The target is the response regulator protein TmoT from Burkholderiaceae.

Target sequence: MDTSHIVSIVDDDDAVRLATASLVRSFGWDVNDFASAEAFLNSGRVDQTSFLISDIRMPGMSGIELHDCLLKQGHAPPTIFITAFPTAVLHAQTQAQGALALLEKPVDANVIAHWLTTALGSP

Starting nanobody binder, numbered sequentially like the target: QVQLVESGGGLVQAGGSLRLSCAASESLSRFLRFGWFRQAPGPEREFVATIFIRVGTTYYRNSVKGRFTISRDNAKNTVYLQMNNMKPEDTAVYYCAARRRGGGYSVSAYTYWGQGTQVTVSS

Backbone model:
């Protein structure tokens, strides 16, 4: 029997993380949220994750470093990144790693809904 | 009951190419992802490649990156593994696998498996 889709959210900013989690839950998805990349990696929940939403700039391991780690382990789910300050370098880096998108904060609810539906179908 | 049927295995000389096919008995969009695994003589199946059906994101075992390509044709309900520049160490039974929902990348996470197709690379 297949398990439900879980969206994992990684962001060190408590307000942004909780708002993003609330938004994704309002679309009907199950959510786990984590205050750091390390917390996510050590959670035992990496292999449960059907979709990852990650901030890029975080203390310790960055979102890009997190995604690279997941790629090397074969655990990288479909991923979007969020950032306060997108740059051409960040777009190139995230595209090269196979991320679906890099979104500028504050993220548009319709854009997040679009990517979740596109990647996962329905909750 | 979901059925996955592999085909396209055979004998190839080192440096040659083969394309494996995995025909599914239902629409590919009913699945979160497909994977290819292989088993040489020995105890363990090893991960080769995976594709997330809806978004097309792919991941590869490092030893095959740049040589193998996983793809899908939704109209034919078929997933492919194009294997180029093959080496004797690629000799194995290759298995197609699929899952509908949830996380996990290990062999135990996949719910549906094909029967396997033998690939032999001669020097």
């Amino acid at each position: 029997m297949d398990t439900s889709h879980i969206v994992s959210i990684v962001d060190d900013d408590d307000a942004v993380r909780l708002a993003t989690a609330s938004l994704v839950r309002s679309f009907g998805w199950d959510v786990n949220d984590f205050a750091s990349a390390e917390a996510f990696l050590n959670s035992g929940r990496v292999d449960q994750t059907s979709f990852l939403i990650s901030d890029i700039r975080m203390p310790g391991m960055s979102g890009i470093e997190l995604h690279d780690c997941l790629l090397k382990q074969g655990h990288a789910p479909p991923t979007i990144f969020i950032t306060a300050f997108p740059t051409a370098v960040l777009h190139a880096q995230t595209q090269a790693q196979g991320a679906l998108a890099l979104l500028e904060k504050p993220v548009d609810a319709n854009v997040i809904a679009h990517w979740l539906t596109t990647a996962l179908g329905s909750p | 009951q979901v059925q996955l049927v592999e085909s396209g295995g055979g004998l190839v000389q080192a440096g040659g190419s083969l394309r494996l096919s995995c025909a599914a008995s239902e629409s590919l969009s009913r699945f979160l992802r497909f994977g290819w695994f292989r088993q040489a003589p020995g105890p363990e199946r090893e991960f080769v490649a995976t594709i997330f059906i809806r978004v097309g994101t792919t991941y590869y075992r490092n030893s095959v990156k740049g040589r193998f390509t996983i793809s899908r044709d939704n109209a034919k309900n078929t997933v492919y593994l194009q294997m180029n520049n093959m080496k004797p160490e690629d000799t194995a039974v290759y298995y197609c696998a699929a899952r509908r929902r949830g996380g996990g990348y290990s062999v135990s996470a996949y719910t549906y498996w094909g029967q396997g197709t033998q690939v032999t690379v001669s020097s």

All structures and binding changes described here are computed predictions, and none has been confirmed by measurement.

## Variant 1: L32K+F52Y

L32K+F52Y is predicted to weaken binding sharply. In the starting binder, L32 of CDR1 rests against target H5, and F52 of CDR2 against target P77 and P78. The variant adds a charge and a hydroxyl to these nonpolar side chains and has no reliable bound model. Neither swap can be blamed individually, and the starting design remains the current lead.

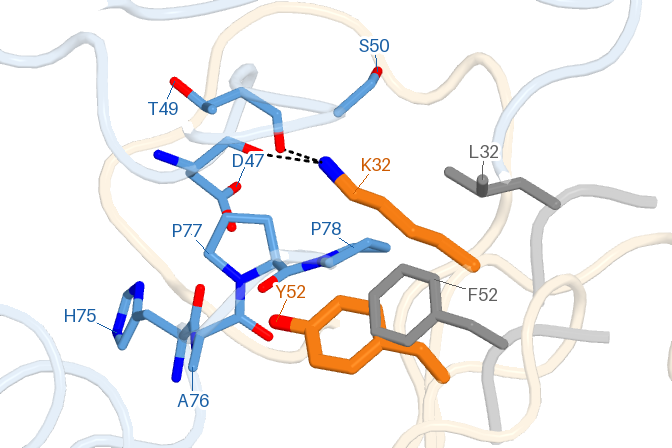
L32K+F52Y near target S50 and H75 to P78, with old side chains gray, new ones orange and target residues blue. In every panel, a dashed line is a polar contact in that particular model; only those that persist from model to model count as bonds in the text.

## Variant 2: G102E

If G102E is engineered into this binder, the target is expected to find it a much looser partner. G102 in CDR3 hydrogen-bonds through its backbone to target S50. With glutamate, no convincing complex emerges, perhaps because this close approach leaves no room for a large, charged side chain. Glycine stays.

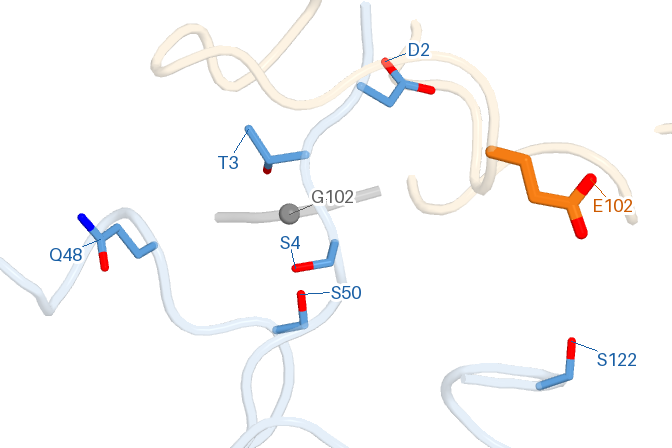
G102E laid onto the earlier pose, near target T3, Q48 and S50.

## Variant 3: R54Y

Should R54Y be adopted, the target is predicted to be held far more weakly. R54 in CDR2 lies along target A119, L120 and G121, where a helix ends. The tyrosine variant cannot be placed with confidence, so a rigid ring may be a poor substitute for arginine's flexible, positively charged chain. The swap is dropped.

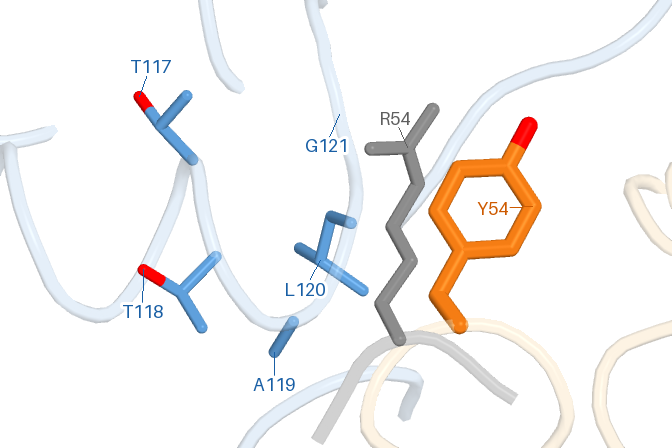
R54Y beside target T117 to G121.

## Variant 4: F52Y

F52Y alone improves predicted binding. Phenylalanine packs against target P77 and P78; tyrosine keeps the P78 contact and both touches and hydrogen-bonds to target H75. Binder Y105 also reaches target Q73. The hydroxyl plausibly adds a polar anchor to a ring already suited to proline. This becomes the current lead, and it points to L32K as the liability in the first variant.

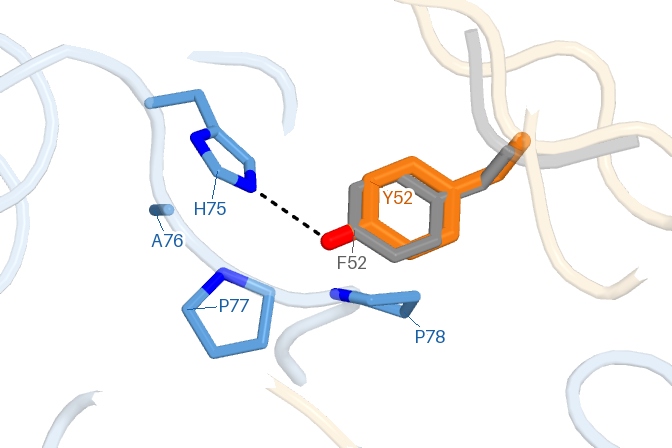
F52Y beside target H75 to P78.

## Variant 5: G103S

With G103S engineered in, the target is expected to find this binder a far looser partner. G103 in CDR3 makes a backbone-to-backbone hydrogen bond with target Q48, and the serine variant has no dependable bound pose. As the loop sits in this design, even a small side chain may be hard to accommodate. The current lead stands.

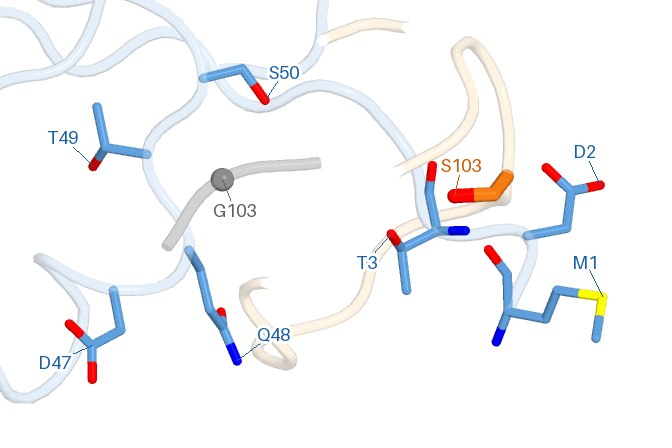
G103S laid onto the earlier pose, near target D47 to S50.

## Variant 6: R54E

Should R54E be adopted, the modelled hold on the target is much weaker. Glutamate reverses the charge beside target A119 to G121, and no trustworthy complex is found. Since neutral tyrosine also fares badly, arginine's reach, its positive charge or both may matter. R54 is retained.

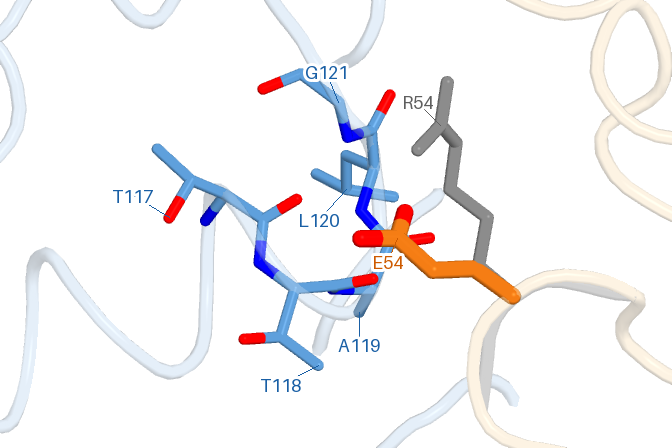
R54E laid onto the earlier pose, near target T117 to G121.

## Variant 7: A109S

A109S is predicted to improve binding. A109 in CDR3 has no lasting contact with the target, whereas serine just grazes target D47. A hydroxyl suits the neighborhood of a carboxylate, although so faint a contact explains the gain only in part. The swap enters the current lead.

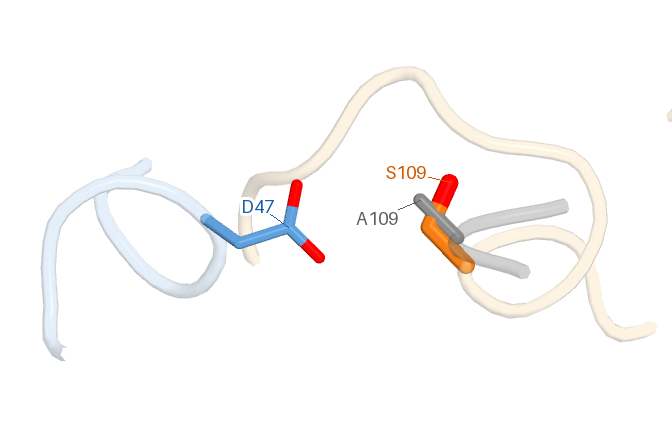
A109S near target D47.

## Variant 8: R30S+Y105I

If R30S+Y105I is introduced, the target is expected to find an essentially unchanged partner. Position 30 in CDR1 makes no steady contact either way. Y105 in CDR3 lies against target Q73 to H75 and hydrogen-bonds to the Q73 backbone. Isoleucine gives up that bond, packs against target V46, Q73 and H75, and bonds through its own backbone to D47 and H75. Gains and losses may cancel, and the pair is not kept.

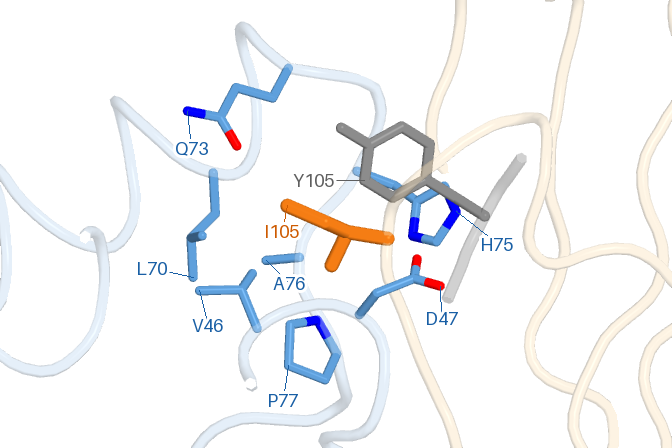
Y105I near target V46, D47, Q73 and H75.

## Variant 9: Y105I+Y110F

Should Y105I+Y110F be adopted, the target is predicted to be held more tightly. I105 keeps only the packing against target G74, and position 110 in CDR3 stays clear of the target. Elsewhere, binder R99 trades a hydrogen bond to target T3 for a salt bridge with D47, while binder L32 and Y52 gain target S50 and P77, respectively. The benefit may come from a resettled CDR3, but neither swap is isolated. Both join the current lead.

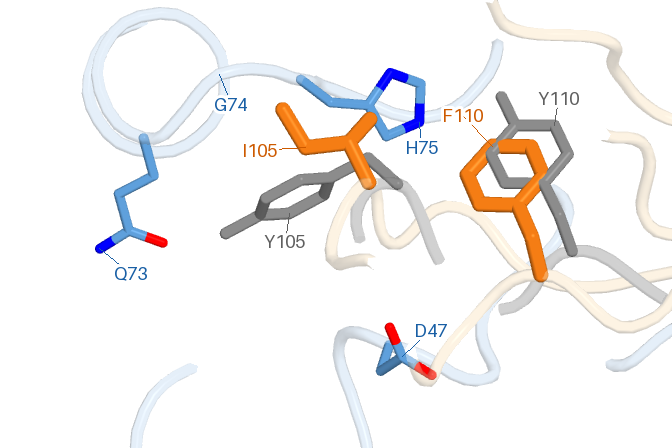
Y105I+Y110F with target D47 and Q73 to H75.

## Variant 10: Y59E+R99S

Y59E+R99S greatly weakens predicted binding. Y59 in CDR2 rests on target G74, whereas glutamate only brushes L71, G74 and A76. Serine at 99 in CDR3 loses arginine's salt bridge and backbone hydrogen bond with target D47. Binder S109 also loses a hydrogen bond to D47, and binder R101 slips off target S4 and H5. Either swap could be responsible, and both are discarded.

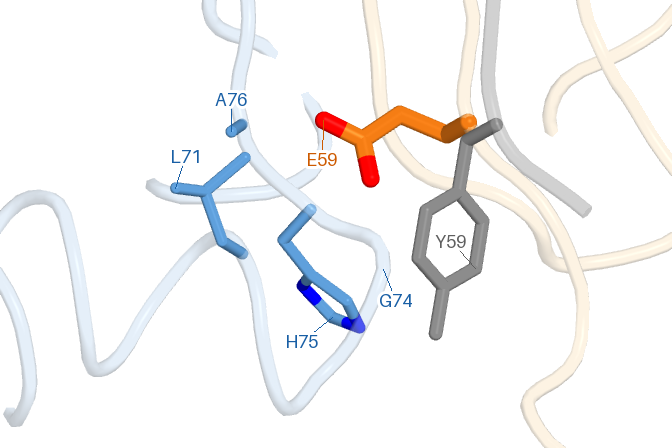
Y59E near target L71 and G74 to A76.

## Variant 11: G103S

If G103S is engineered into the current lead, the target is expected to find it a tighter partner. The backbone of G103 now pairs with target D47 and T49 rather than Q48. Serine preserves that pairing, adds hydrogen bonds to the backbones of target V46, T49 and H75, and touches P77. The same swap fared badly earlier, so the intervening CDR3 changes have probably moved this position to where a hydroxyl fits. It is carried forward.

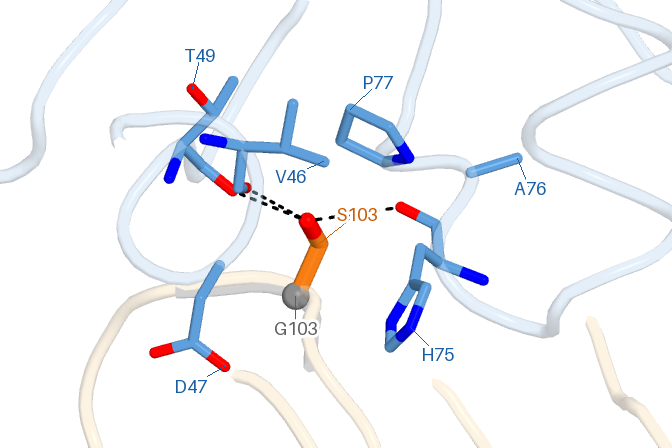
G103S among target V46, D47, T49, H75 and P77.

## Variant 12: R99K

Should R99K be adopted, the target is predicted to be held about equally tightly. Lysine keeps the positive charge but loses arginine's bonds to target D47, and the bond from binder S109 to D47 goes too. New packing by binder Y52 on target A76 and binder S103 on target H75 may compensate. The salt bridge thus appears dispensable here, though the current lead keeps R99.

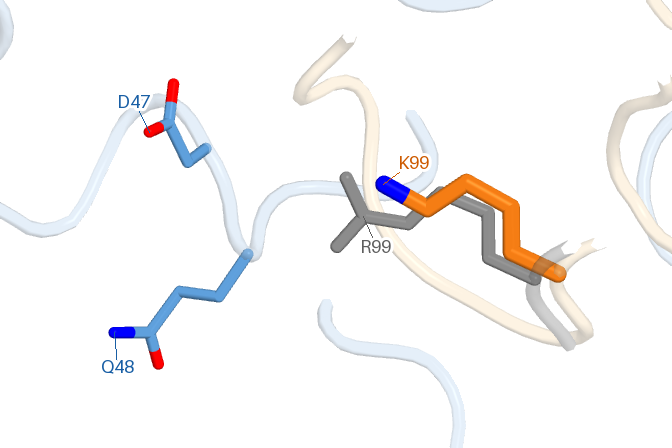
R99K near target D47 and Q48.

## Variant 13: G104N

G104N is predicted to weaken binding severely. G104 in CDR3 pairs its backbone with that of target D47, and the asparagine variant yields no reliable complex. The loop may need glycine's small size or its unusual range of backbone angles here. G104 remains.

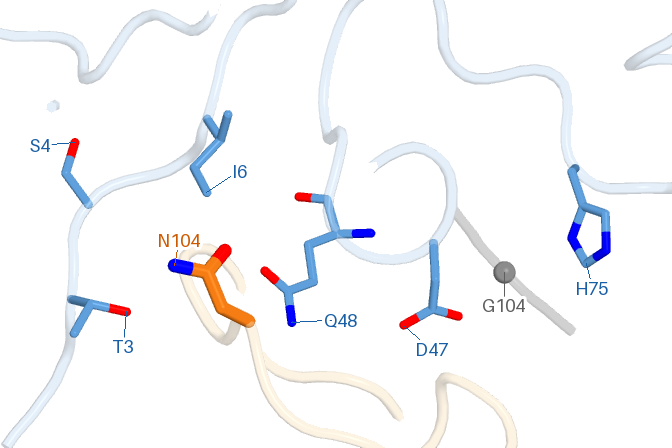
G104N laid onto the earlier pose, near target D47, Q48 and H75.

## Variant 14: T111K

With T111K built in, the target is expected to find much the same partner. Neither threonine nor lysine at this CDR3 position makes steady contact, so the added charge presumably has nothing to engage. The current lead is unchanged.

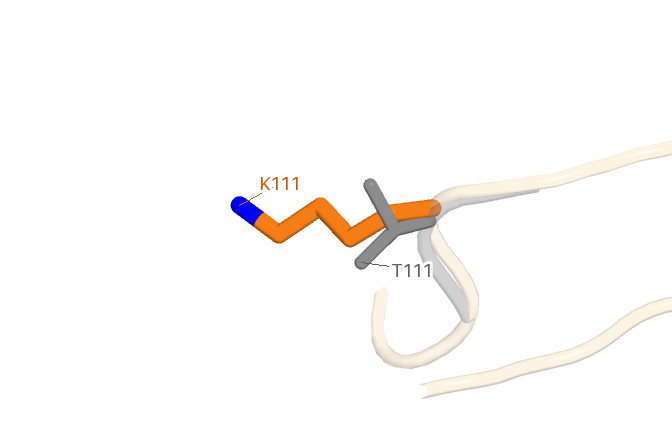
T111K, with no target residue close enough to be drawn.

## Variant 15: S29L+F34V

Should S29L+F34V be adopted, the modelled hold on the target is tighter. Neither CDR1 position makes steady contact before or after. However, binder L32 regains its packing on target H5, which it lost when S103 came in. A change in CDR1 shape is plausible, but the contacts cannot say which swap helps. Both pass into the current lead.

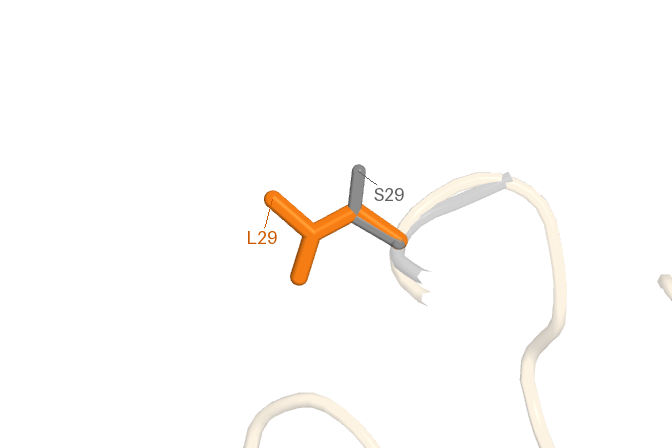
S29L, with no target residue close enough to be drawn.

## Variant 16: Y52G

Y52G weakens predicted binding. In the current lead, Y52 covers target P77 and P78 and hydrogen-bonds to the A76 backbone; glycine does neither. Binder R33 picks up a bond to that backbone, but binder V55 loses target T118. A substitute hydrogen bond apparently cannot make up for a ring against the prolines. Y52 stays.

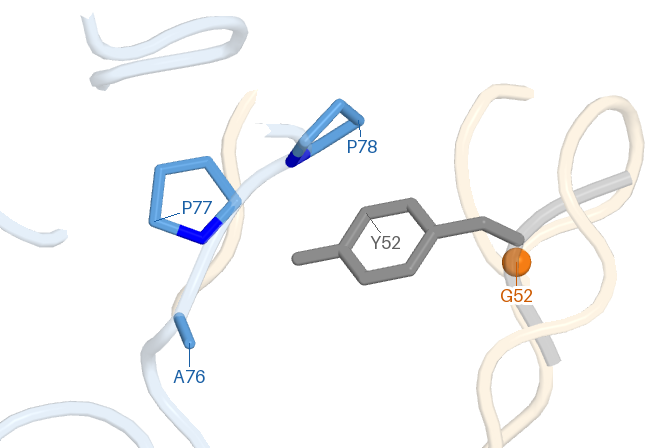
Y52G beside target A76 to P78.

## Variant 17: R100Y+S103Y

If R100Y+S103Y is engineered in, the target is expected to find a much looser partner. Position 100 in CDR3 only skims target H5 with either residue. Y103 keeps the backbone pairing with target D47 and T49 and packs more widely, but forfeits serine's side-chain hydrogen bonds. Binder R33 and Y59 also lose their bonds to the target's G74 and K72 backbones, with Y59 shifting to A76. A bulky ring displacing a well-placed hydroxyl is a likely cause, though R100Y may contribute. Neither is kept.

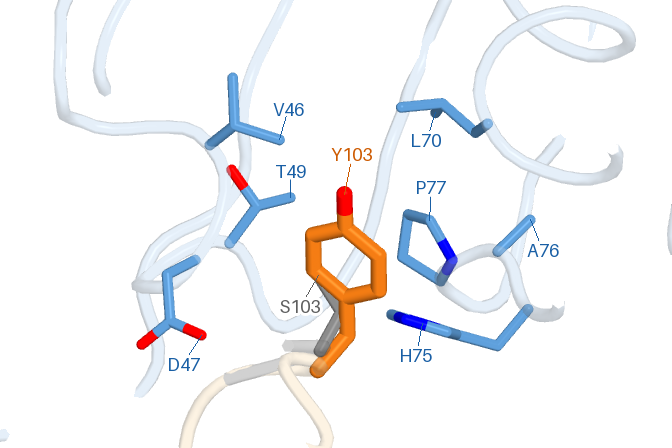
S103Y among target V46, D47, T49 and H75 to P77.

## Variant 18: Y59E+G102S

Should Y59E+G102S be adopted, the target is predicted to be held far more weakly. Y59 hydrogen-bonds to the backbone of target K72 and packs on Q73 and G74, while G102 bonds to target S50. The variant has no credible bound model. Both positions have changed in earlier poor variants, so the loss cannot be assigned to either. The current lead stands.

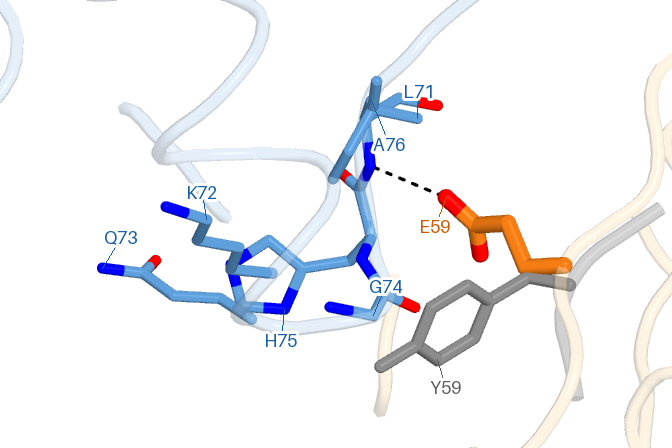
Y59E near target L71 to A76.

## The resulting design

The best design carries S29L+F34V+F52Y+G103S+Y105I+A109S+Y110F. It has a confidently modelled interface and is predicted to bind far better than the start.

Final sequence: QVQLVESGGGLVQAGGSLRLSCAASESLLRFLRVGWFRQAPGPEREFVATIYIRVGTTYYRNSVKGRFTISRDNAKNTVYLQMNNMKPEDTAVYYCAARRRGSGISVSSFTYWGQGTQVTVSS

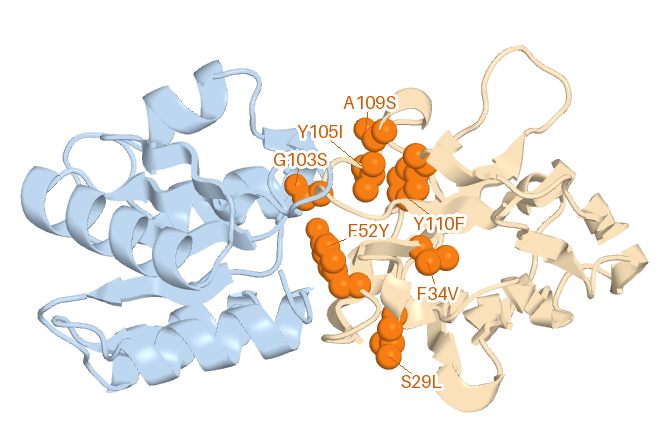
The final complex, with the target pale blue, the binder pale orange and side chains that differ from the start as orange spheres.

## What the target asks of a binder

The predictions favor a compact CDR3 that hydrogen-bonds along target V46 to S50, with glycine at binder positions 102 and 104. Serine suits 103, but only in the later loop arrangement. Serine at 109 and arginine at 99 meet target D47, although lysine at 99 is tolerated, and I105 rests on target G74.

In CDR2, they favor tyrosine at 52 against target A76 to P78, arginine at 54 along A119 to G121, and probably tyrosine at 59 beside K72 to G74. The unvaried binder V55 covers target L100, T118 and A119, while binder L32 and R101 meet target H5.

The predictions argue against glutamate at 102, asparagine at 104, glycine at 52, and tyrosine or glutamate at 54. Lysine at 32, glutamate at 59 and tyrosine at 103 also look unfavorable, though each appears only alongside another swap.